A binder to Prp, the ribosomal processing cysteine protease from Eubacteriaceae, faced a mixed chemical problem at this site. Helices, strands and loops presented aliphatic and aromatic side chains alongside hydroxyls, carboxylates and exposed backbone, so nonpolar surface had to be covered without depriving polar groups of hydrogen-bond partners.

Target sequence: MITCNFQREDGMIKSLVVNGHSGYDDIGKDIVCAAVSTLTISAINGLLEYVKLEFYYKVNEDGFLEFRIPEIYDDKQFTKAKAILETLYLGLKSIEKEYESYVKVVG

Starting nanobody (VHH) sequence: QVQLVESGGGLVQPRGSLRLSCAASGFTSSILLESWYRQAPGKEREMVSTILVMIGHTNYSDSVKGRFTISRDNAKNTVYLHMNSLKPEDTAVYYCNARTVSGYPWGQGTQVTVSS

Predicted complex (target, then binder):
């Protein structure tokens, strides 16, 4: 099972930790792992490139992914970051709904 | 499927330089991110550097920051690790890894030995 653990402060998503394997299919065929990886890395790309946030993200050999965004004081930057992060959350919730035994979204 | 092949390892003197290459083949458009890892004898494998393929953003471990540089030639689907100011503690097998839309393939590794 993949666990997607969001942490929020005052409703704003501040961090995500993705851990575990779906167990849906073999590595290379696992559409659940593919969907989670694509959504999370696309969100990181958007935050770094489009919103111009600088933040630390970590990955490892086991499919672990973690990021934490900094305090955002600029209103336009905050609005853009919130849109990307909530879109990521909704996308992962949709995967959870279809693959309840393989993905869990917390927070 | 994506296949990764490392090259460029060898024996080098302290304070020397070396460039590692990792050539990707197969479904290379599926690659989201590429990393270099290393494993010294008796130690756990550790992340060295990461590059986000779409946007070119890079990260480094503290132990190599300022000495190593990751880069990617998108036309050749090849990622490089430029290693400068090499130290005996950089001696390890270096592995290329990719996170793709369907899996996390590994290369077979290339040995880097920094002699005292």
């Amino acid at each position: 099972m993949i666990t997607c653990n969001f942490q929020r402060e005052d409703g704003m998503i501040k961090s995500l930790v993705v851990n575990g394997h779906s167990g849906y299919d073999d590595i290379g065929k696992d559409i659940v792992c593919a969907a989670v990886s694509t959504l999370t890395i696309s969100a990181i790309n958007g935050l770094l490139e489009y919103v111009k946030l600088e933040f630390y993200y970590k990955v490892n050999e086991d499919g672990f992914l973690e990021f934490r965004i900094p305090e955002i004081y600029d209103d336009k930057q905050f609005t853009k970051a919130k849109a990307i992060l909530e879109t990521l959350y909704l996308g992962l919730k949709s995967i959870e709904k279809e693959y309840e035994s393989y993905v869990k979204v917390v927070g | 499927q994506v296949q990764l092949v490392e090259s460029g390892g060898g024996l080098v003197q302290p304070r020397g330089s070396l460039r590692l290459s990792c050539a990707a083949s197969g479904f290379t458009s599926s690659i989201l991110l590429e990393s270099w890892y290393r494993q010294a004898p008796g130690k756990e494998r550790e992340m060295v550097s990461t590059i986000l393929v779409m946007i070119g953003h890079t990260n480094y471990s503290d132990s190599v920051k300022g000495r190593f540089t990751i880069s990617r030639d998108n036309a050749k689907n090849t990622v490089y690790l430029h290693m400068n100011s090499l130290k005996p503690e950089d001696t390890a097998v270096y592995y290329c890894n990719a996170r793709t839309v369907s899996g996390y393939p590994w290369g077979q590794g290339t040995q880097v030995t920094v002699s005292s």

All structures and binding changes came from a model's assessment of each predicted interface, not from measurement. Residues were numbered sequentially along each chain, without an antibody numbering scheme.

In the starting model, the binder's CDR1 lay against target Ser37, Ile41 and Val59, while CDR2 covered target Asn45, Leu48, Glu49 and Tyr57. CDR3 reached from target Gly28 to the strand around Gly63. Each design was compared with the parent sequence, the best obtained up to that point.

Met54→Val + Ser102→Tyr, in CDR2 and CDR3, increased predicted affinity. Binder residue 54 only grazed target Asn45 in either form. Ser102 had shared a backbone hydrogen bond with target Gly28, whereas Tyr102 merely brushed Ala34, and packing against target Ser37 passed from binder Leu32 to Tyr104. These contacts did not explain the gain. Both mutations entered the parent sequence.

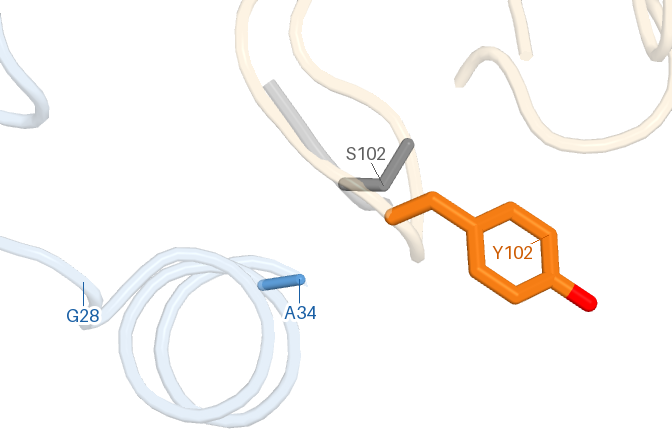
Ser102→Tyr near target Gly28 and Ala34, with the old side chain in gray, the new one in orange and target residues in blue. Throughout, dashed lines are the polar contacts of just the one model drawn; the discussion ignores those that don't recur across predictions.

Leu52→Ile + Ile55→Leu, both in CDR2, produced a large predicted loss. Leu52 had rested on target Tyr57, and Ile55 on the helical residues Asn45, Leu48 and Glu49; the variant could not be placed reliably. Since the mutations changed branching but not size, side-chain shape probably mattered at one or both positions.

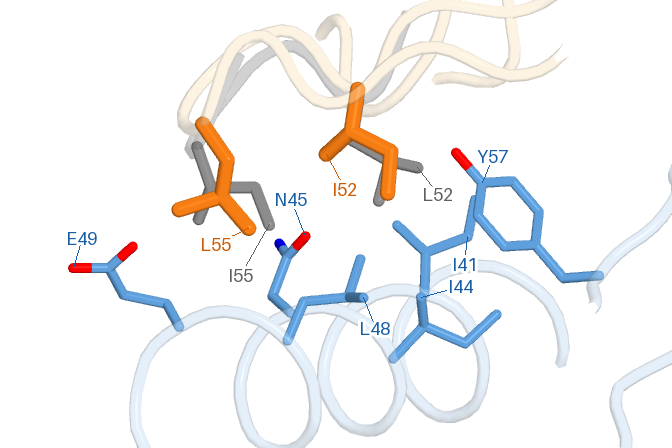
Leu52→Ile + Ile55→Leu with target Asn45, Leu48, Glu49 and Tyr57.

With Val101→Trp + Tyr104→Leu in CDR3, predicted affinity was essentially unchanged. Trp101 packed against target Ala34 and formed a backbone hydrogen bond with it, where valine had made little contact. Leu104 still met target Gly63 but gave up the tyrosine's packing and hydrogen bonds with Cys33 and Ser37. The effects may have cancelled, and the parent sequence was retained.

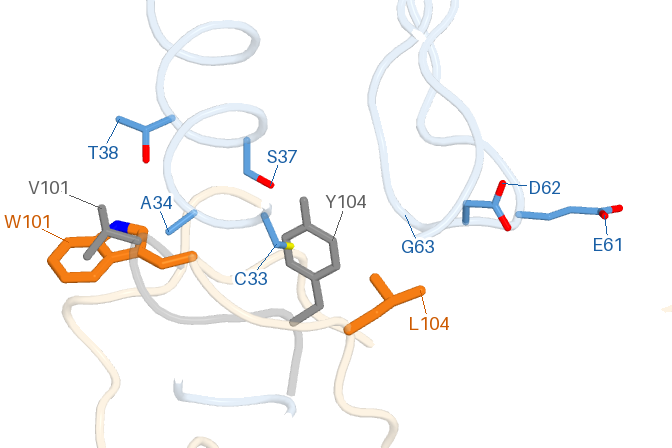
Val101→Trp + Tyr104→Leu among target Cys33, Ala34, Ser37 and Gly63.

Leu33→Glu + Thr100→Ile, in CDR1 and CDR3, decreased predicted affinity. Leu33 had packed against target Ile41, but glutamate only skimmed Ile41 and Val59, while binder residue 100 stayed peripheral. Binder framework residue Arg45 also lost its salt bridge to target Glu61. A carboxylate was plausibly a poor match for the aliphatic patch.

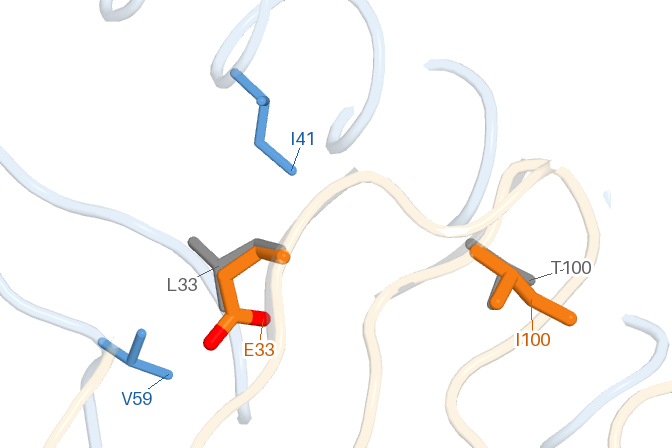
Leu33→Glu + Thr100→Ile with target Ile41 and Val59.

Leu33→Asp + Thr58→Met + Tyr104→Leu, spanning all three CDRs, gave a predicted loss. Asp33 scarcely reached target Ile41 and Leu65, and binder residue 58 remained at the fringe of target Tyr57. Leu104 lacked the tyrosine's hydrogen bonds to target Cys33 and Ser37, and the Arg45 salt bridge again disappeared. Either the charge at position 33 or the missing polar group at 104 could have contributed.

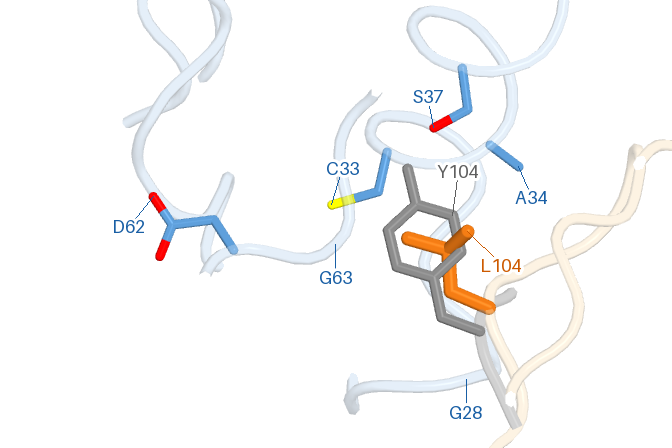
Tyr104→Leu beside target Gly28, Cys33, Ser37 and Gly63.

For Thr58→Ile in CDR2 + Val101→Thr + Tyr104→Arg in CDR3, predicted affinity decreased sharply. No dependable complex emerged. Of the replaced residues, only Tyr104 had been closely engaged, with target Cys33, Ser37 and Gly63. Exchanging its ring for a flexible cation was therefore the likeliest cause, although that mutation was not isolated.

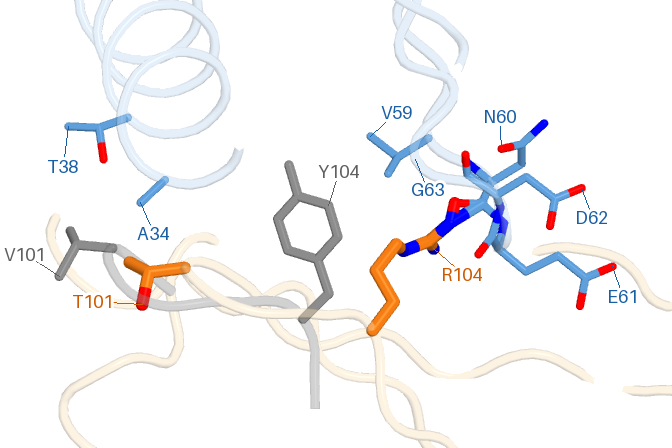
Val101→Thr + Tyr104→Arg with target Ala34, Thr38 and Val59 through Gly63.

The CDR2 pair Ile55→Trp + His57→Tyr brought a large predicted loss. Binder His57 had packed against target Leu48 and Tyr57 and hydrogen-bonded to the latter, while Ile55 sat on the adjacent helix. An indole may have been too bulky for the isoleucine's place, but the variant's position was too uncertain to show this.

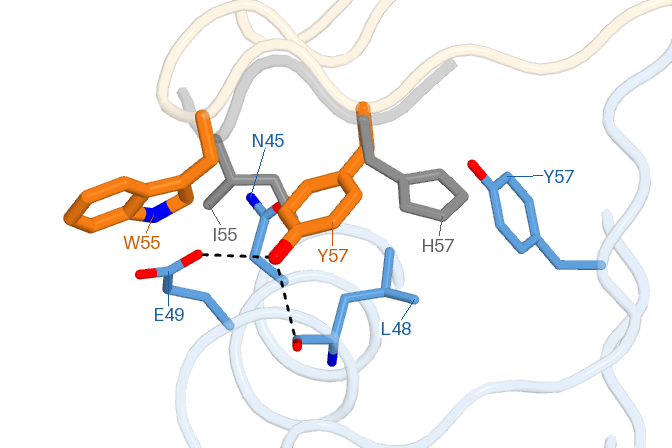
Ile55→Trp + His57→Tyr near target Asn45, Leu48, Glu49 and Tyr57.

Thr100→Phe + Val101→Trp, adjacent in CDR3, decreased predicted affinity greatly. The rings made only the glancing contacts with target Ala34 and Thr38 that the smaller residues had made. Elsewhere, binder Arg99 gained a hydrogen bond to target Ser37 but left Val59, and binder Arg45 lost its salt bridge. The added bulk may have disturbed the loop without supplying packing of its own.

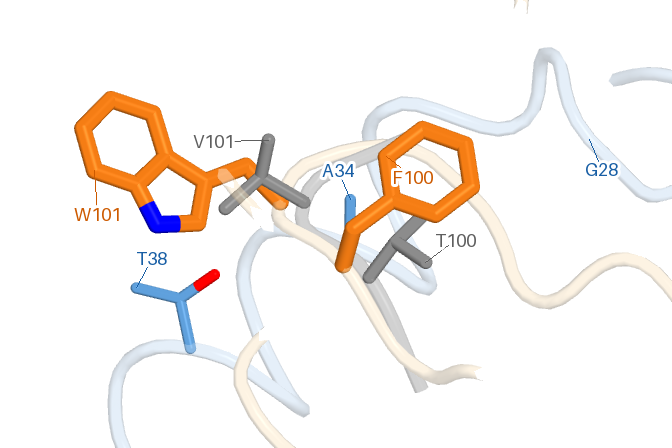
Thr100→Phe + Val101→Trp with target Gly28, Ala34 and Thr38.

Tyr102→Ser + Tyr104→His, also in CDR3, yielded a predicted gain. The restored Ser102 lightly touched target Lys29 through Ile31 and Ala34. His104 preserved packing on target Cys33 and the hydrogen bond to Ser37, and it formed a backbone hydrogen bond with Gly28 in place of the tyrosine's bond to Cys33. Binder Leu33 also reached target Leu65, while framework contacts with target Asn60 and Glu61 were lost. A smaller polar ring may have let CDR3 settle against the target loop. Both mutations were carried forward.

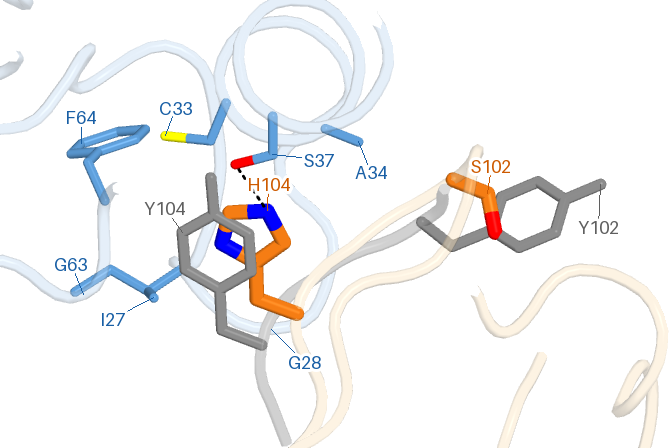
Tyr102→Ser + Tyr104→His among target Gly28, Cys33, Ala34 and Ser37.

Ile55→Val + His57→Ser in CDR2 left predicted affinity about level. Val55 still lay against target Asn45 and Glu49, and Ser57 maintained a hydrogen bond to target Tyr57. Neither packed against target Leu48, suggesting that this contact was dispensable here. The mutations were not adopted.

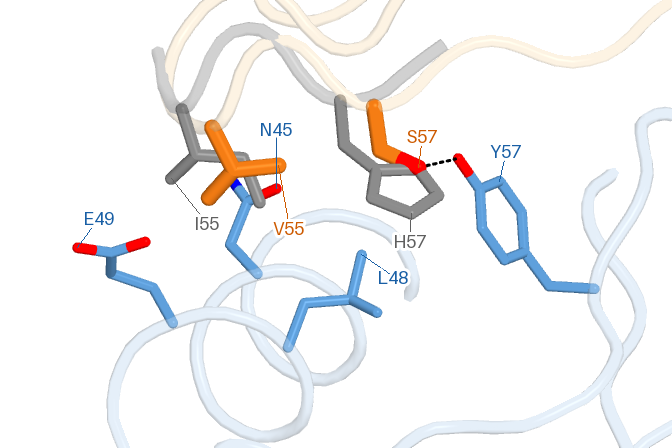
Ile55→Val + His57→Ser beside target Asn45, Leu48, Glu49 and Tyr57.

Val54→Gln + Gly103→Phe, in CDR2 and CDR3, resulted in a predicted loss. Both positions had been marginal and now made contacts: Gln54 hydrogen-bonded to target Asn45, and Phe103 leaned on target Ile27. However, binder Leu32, Thr50 and Arg99 lost their packing against target Thr38, Val59 and Ile41, respectively. New contacts at the rim apparently came at the expense of the centre.

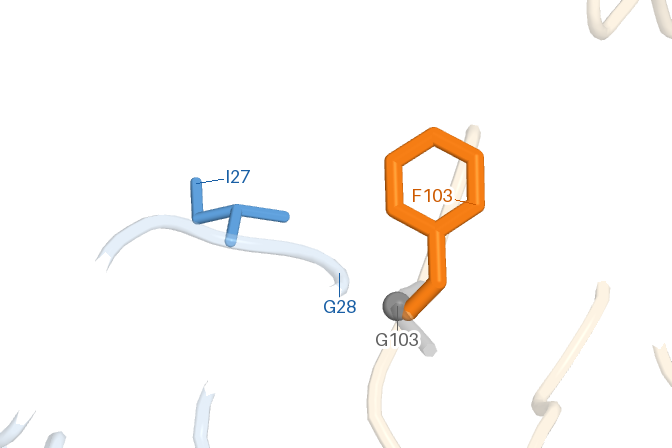
Gly103→Phe near target Ile27 and Gly28, with the old binder superimposed on the new pose.

Leu32→Phe + Leu33→Ile in CDR1 + Asn59→Arg in CDR2 decreased predicted affinity steeply. The leucines had together covered target Thr38, Ile41, Val59 and Leu65, and Asn59 had hydrogen-bonded to the backbone of target Tyr57. Without a trustworthy model of the variant, disrupted packing could not be distinguished from loss of that bond.

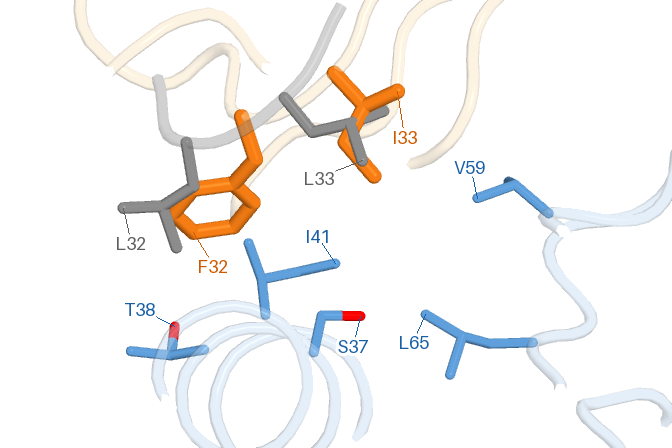
Leu32→Phe + Leu33→Ile with target Thr38, Ile41, Val59 and Leu65.

With Ser35→Ile + His57→Tyr + Arg99→Met, one mutation in each CDR, predicted affinity increased. Arg99 had contacted target Ile41 and Gly63, hydrogen-bonding to the latter's backbone; Met99 instead nestled among Ser37, Ile41, Val59, Phe64 and Leu65. An uncharged, flexible side chain plausibly suited this largely hydrophobic surface, though its contribution was not isolated. Binder Tyr57 kept the histidine's packing but not its hydrogen bond to target Tyr57, which now bonded to binder Thr50. Binder residue 35 still only grazed target Val59, and His104 gained contact with target Ile27. All three mutations joined the parent sequence. The acceptance of tyrosine at position 57 also pointed to Trp55 as the source of the earlier loss.

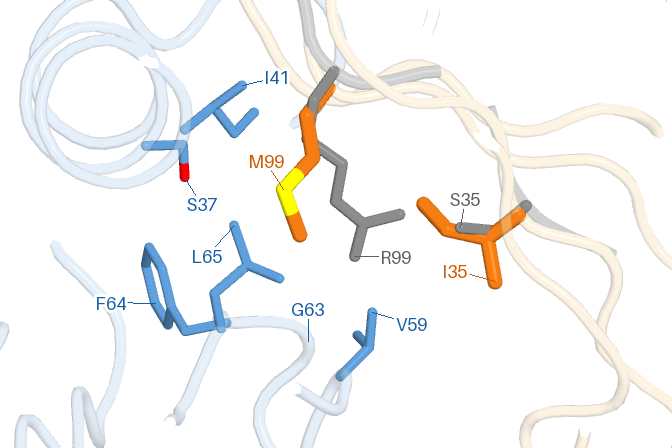
Ser35→Ile + Arg99→Met among target Ser37, Ile41, Val59, Phe64 and Leu65.

Leu52→Tyr + Ile55→Leu in CDR2 + Gly103→Ser in CDR3 led to a large predicted loss. The new contacts could not be assigned with confidence. Gly103 had only skirted the target loop, whereas Leu52 and Ile55 had packed against target Tyr57 and the neighbouring helix. Changing this pair had again been costly, consistent with a need for particular shapes there.

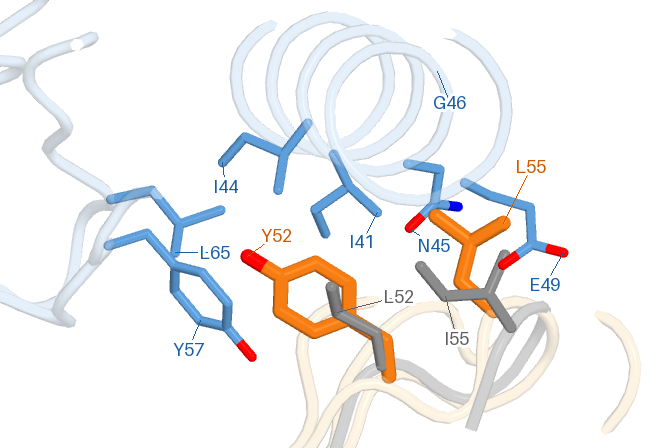
Leu52→Tyr + Ile55→Leu, overlaid on the earlier design's pose, with target Ile41, Asn45, Glu49 and Tyr57.

After Leu32→Ile in CDR1 + Thr50→Leu + Asn59→Asp in CDR2, predicted affinity decreased markedly. No credible binding geometry was obtained. Leu32 had covered target Thr38 and Ile41, while Thr50 and Asn59 had both hydrogen-bonded to target Tyr57. Removing the hydroxyl, charging the amide position or shifting the leucine's branch point could each have been responsible.

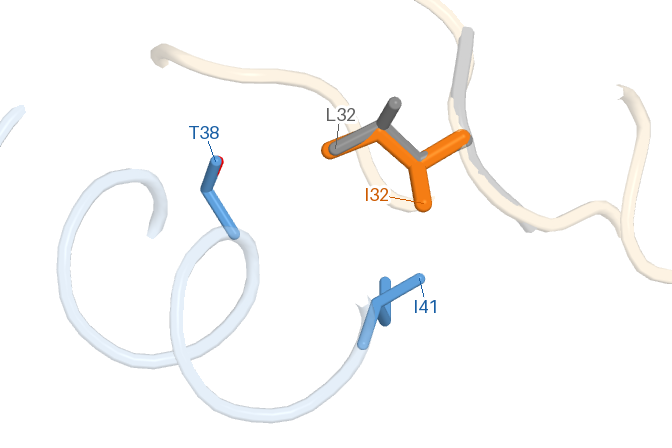
Leu32→Ile, overlaid on the earlier design's pose, beside target Thr38 and Ile41.

Thr50→Arg + Ile55→Val, both in CDR2, caused a large predicted loss. The binder's placement was again uncertain. Because Val55 had been tolerated against target Asn45 and Glu49 in an earlier background, suspicion fell on Arg50, a long cation replacing a small hydrogen-bond partner of target Tyr57.

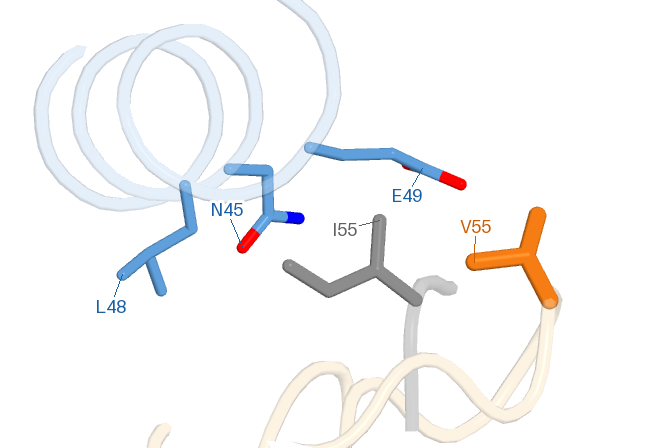
Ile55→Val near target Asn45, Leu48 and Glu49.

Met99→Glu + His104→Tyr in CDR3 decreased predicted affinity. Glu99 made only faint contact with the surface that methionine had covered. Tyr104 hydrogen-bonded to target Cys33 and Ser37 but lacked the histidine's contacts with Ile27 and Phe64. The result fitted a preference for a nonpolar residue at 99 and a compact ring at 104, without separating the two.

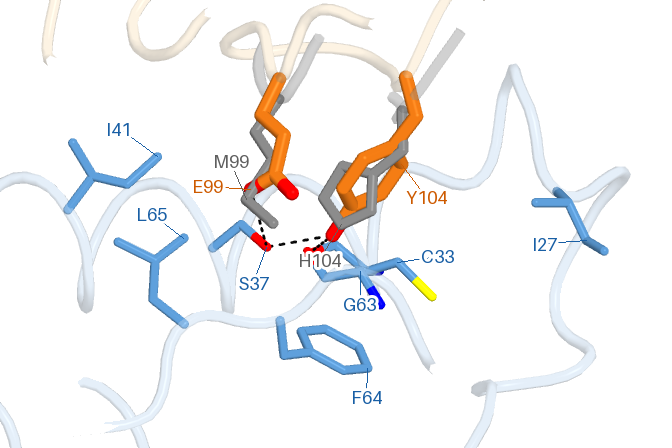
Met99→Glu + His104→Tyr among target Ile27, Cys33, Ser37, Ile41 and Phe64.

The best design overall carried Ser35→Ile + Met54→Val + His57→Tyr + Arg99→Met + Tyr104→His, position 102 having returned to serine. It showed a large predicted gain over the starting nanobody, and its interface was modelled with confidence.

Final sequence: QVQLVESGGGLVQPRGSLRLSCAASGFTSSILLEIWYRQAPGKEREMVSTILVVIGYTNYSDSVKGRFTISRDNAKNTVYLHMNSLKPEDTAVYYCNAMTVSGHPWGQGTQVTVSS

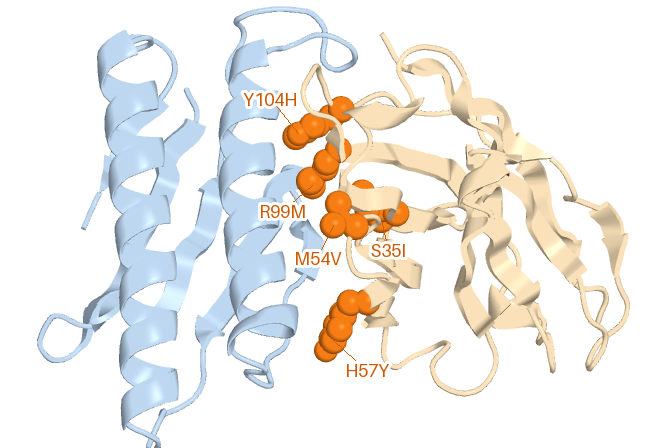
The final complex, with the target in pale blue, the binder in pale orange and side chains that differ from the start as orange spheres.

Taken together, the predictions favored a hydrophobic centre, with binder Leu32, Leu33 and Met99 gathered around target Ile41 and the methionine extending to Val59, Phe64 and Leu65. On one flank they favored a compact polar ring at binder position 104, able to hydrogen-bond to target Ser37 while its backbone paired with the loop at Ile27 or Gly28. On the other, they favored surrounding target Tyr57 with small hydrogen-bonding residues (binder Thr50 and Asn59) and packing partners (binder Leu52 and the more adaptable position 57), with a β-branched aliphatic residue at 55 against the helix. The features to avoid, all inferred from combined mutations, were charge at binder positions 33, 50, 59, 99 or 104, reshaping 52 and 55 together, and added bulk that displaced central packing.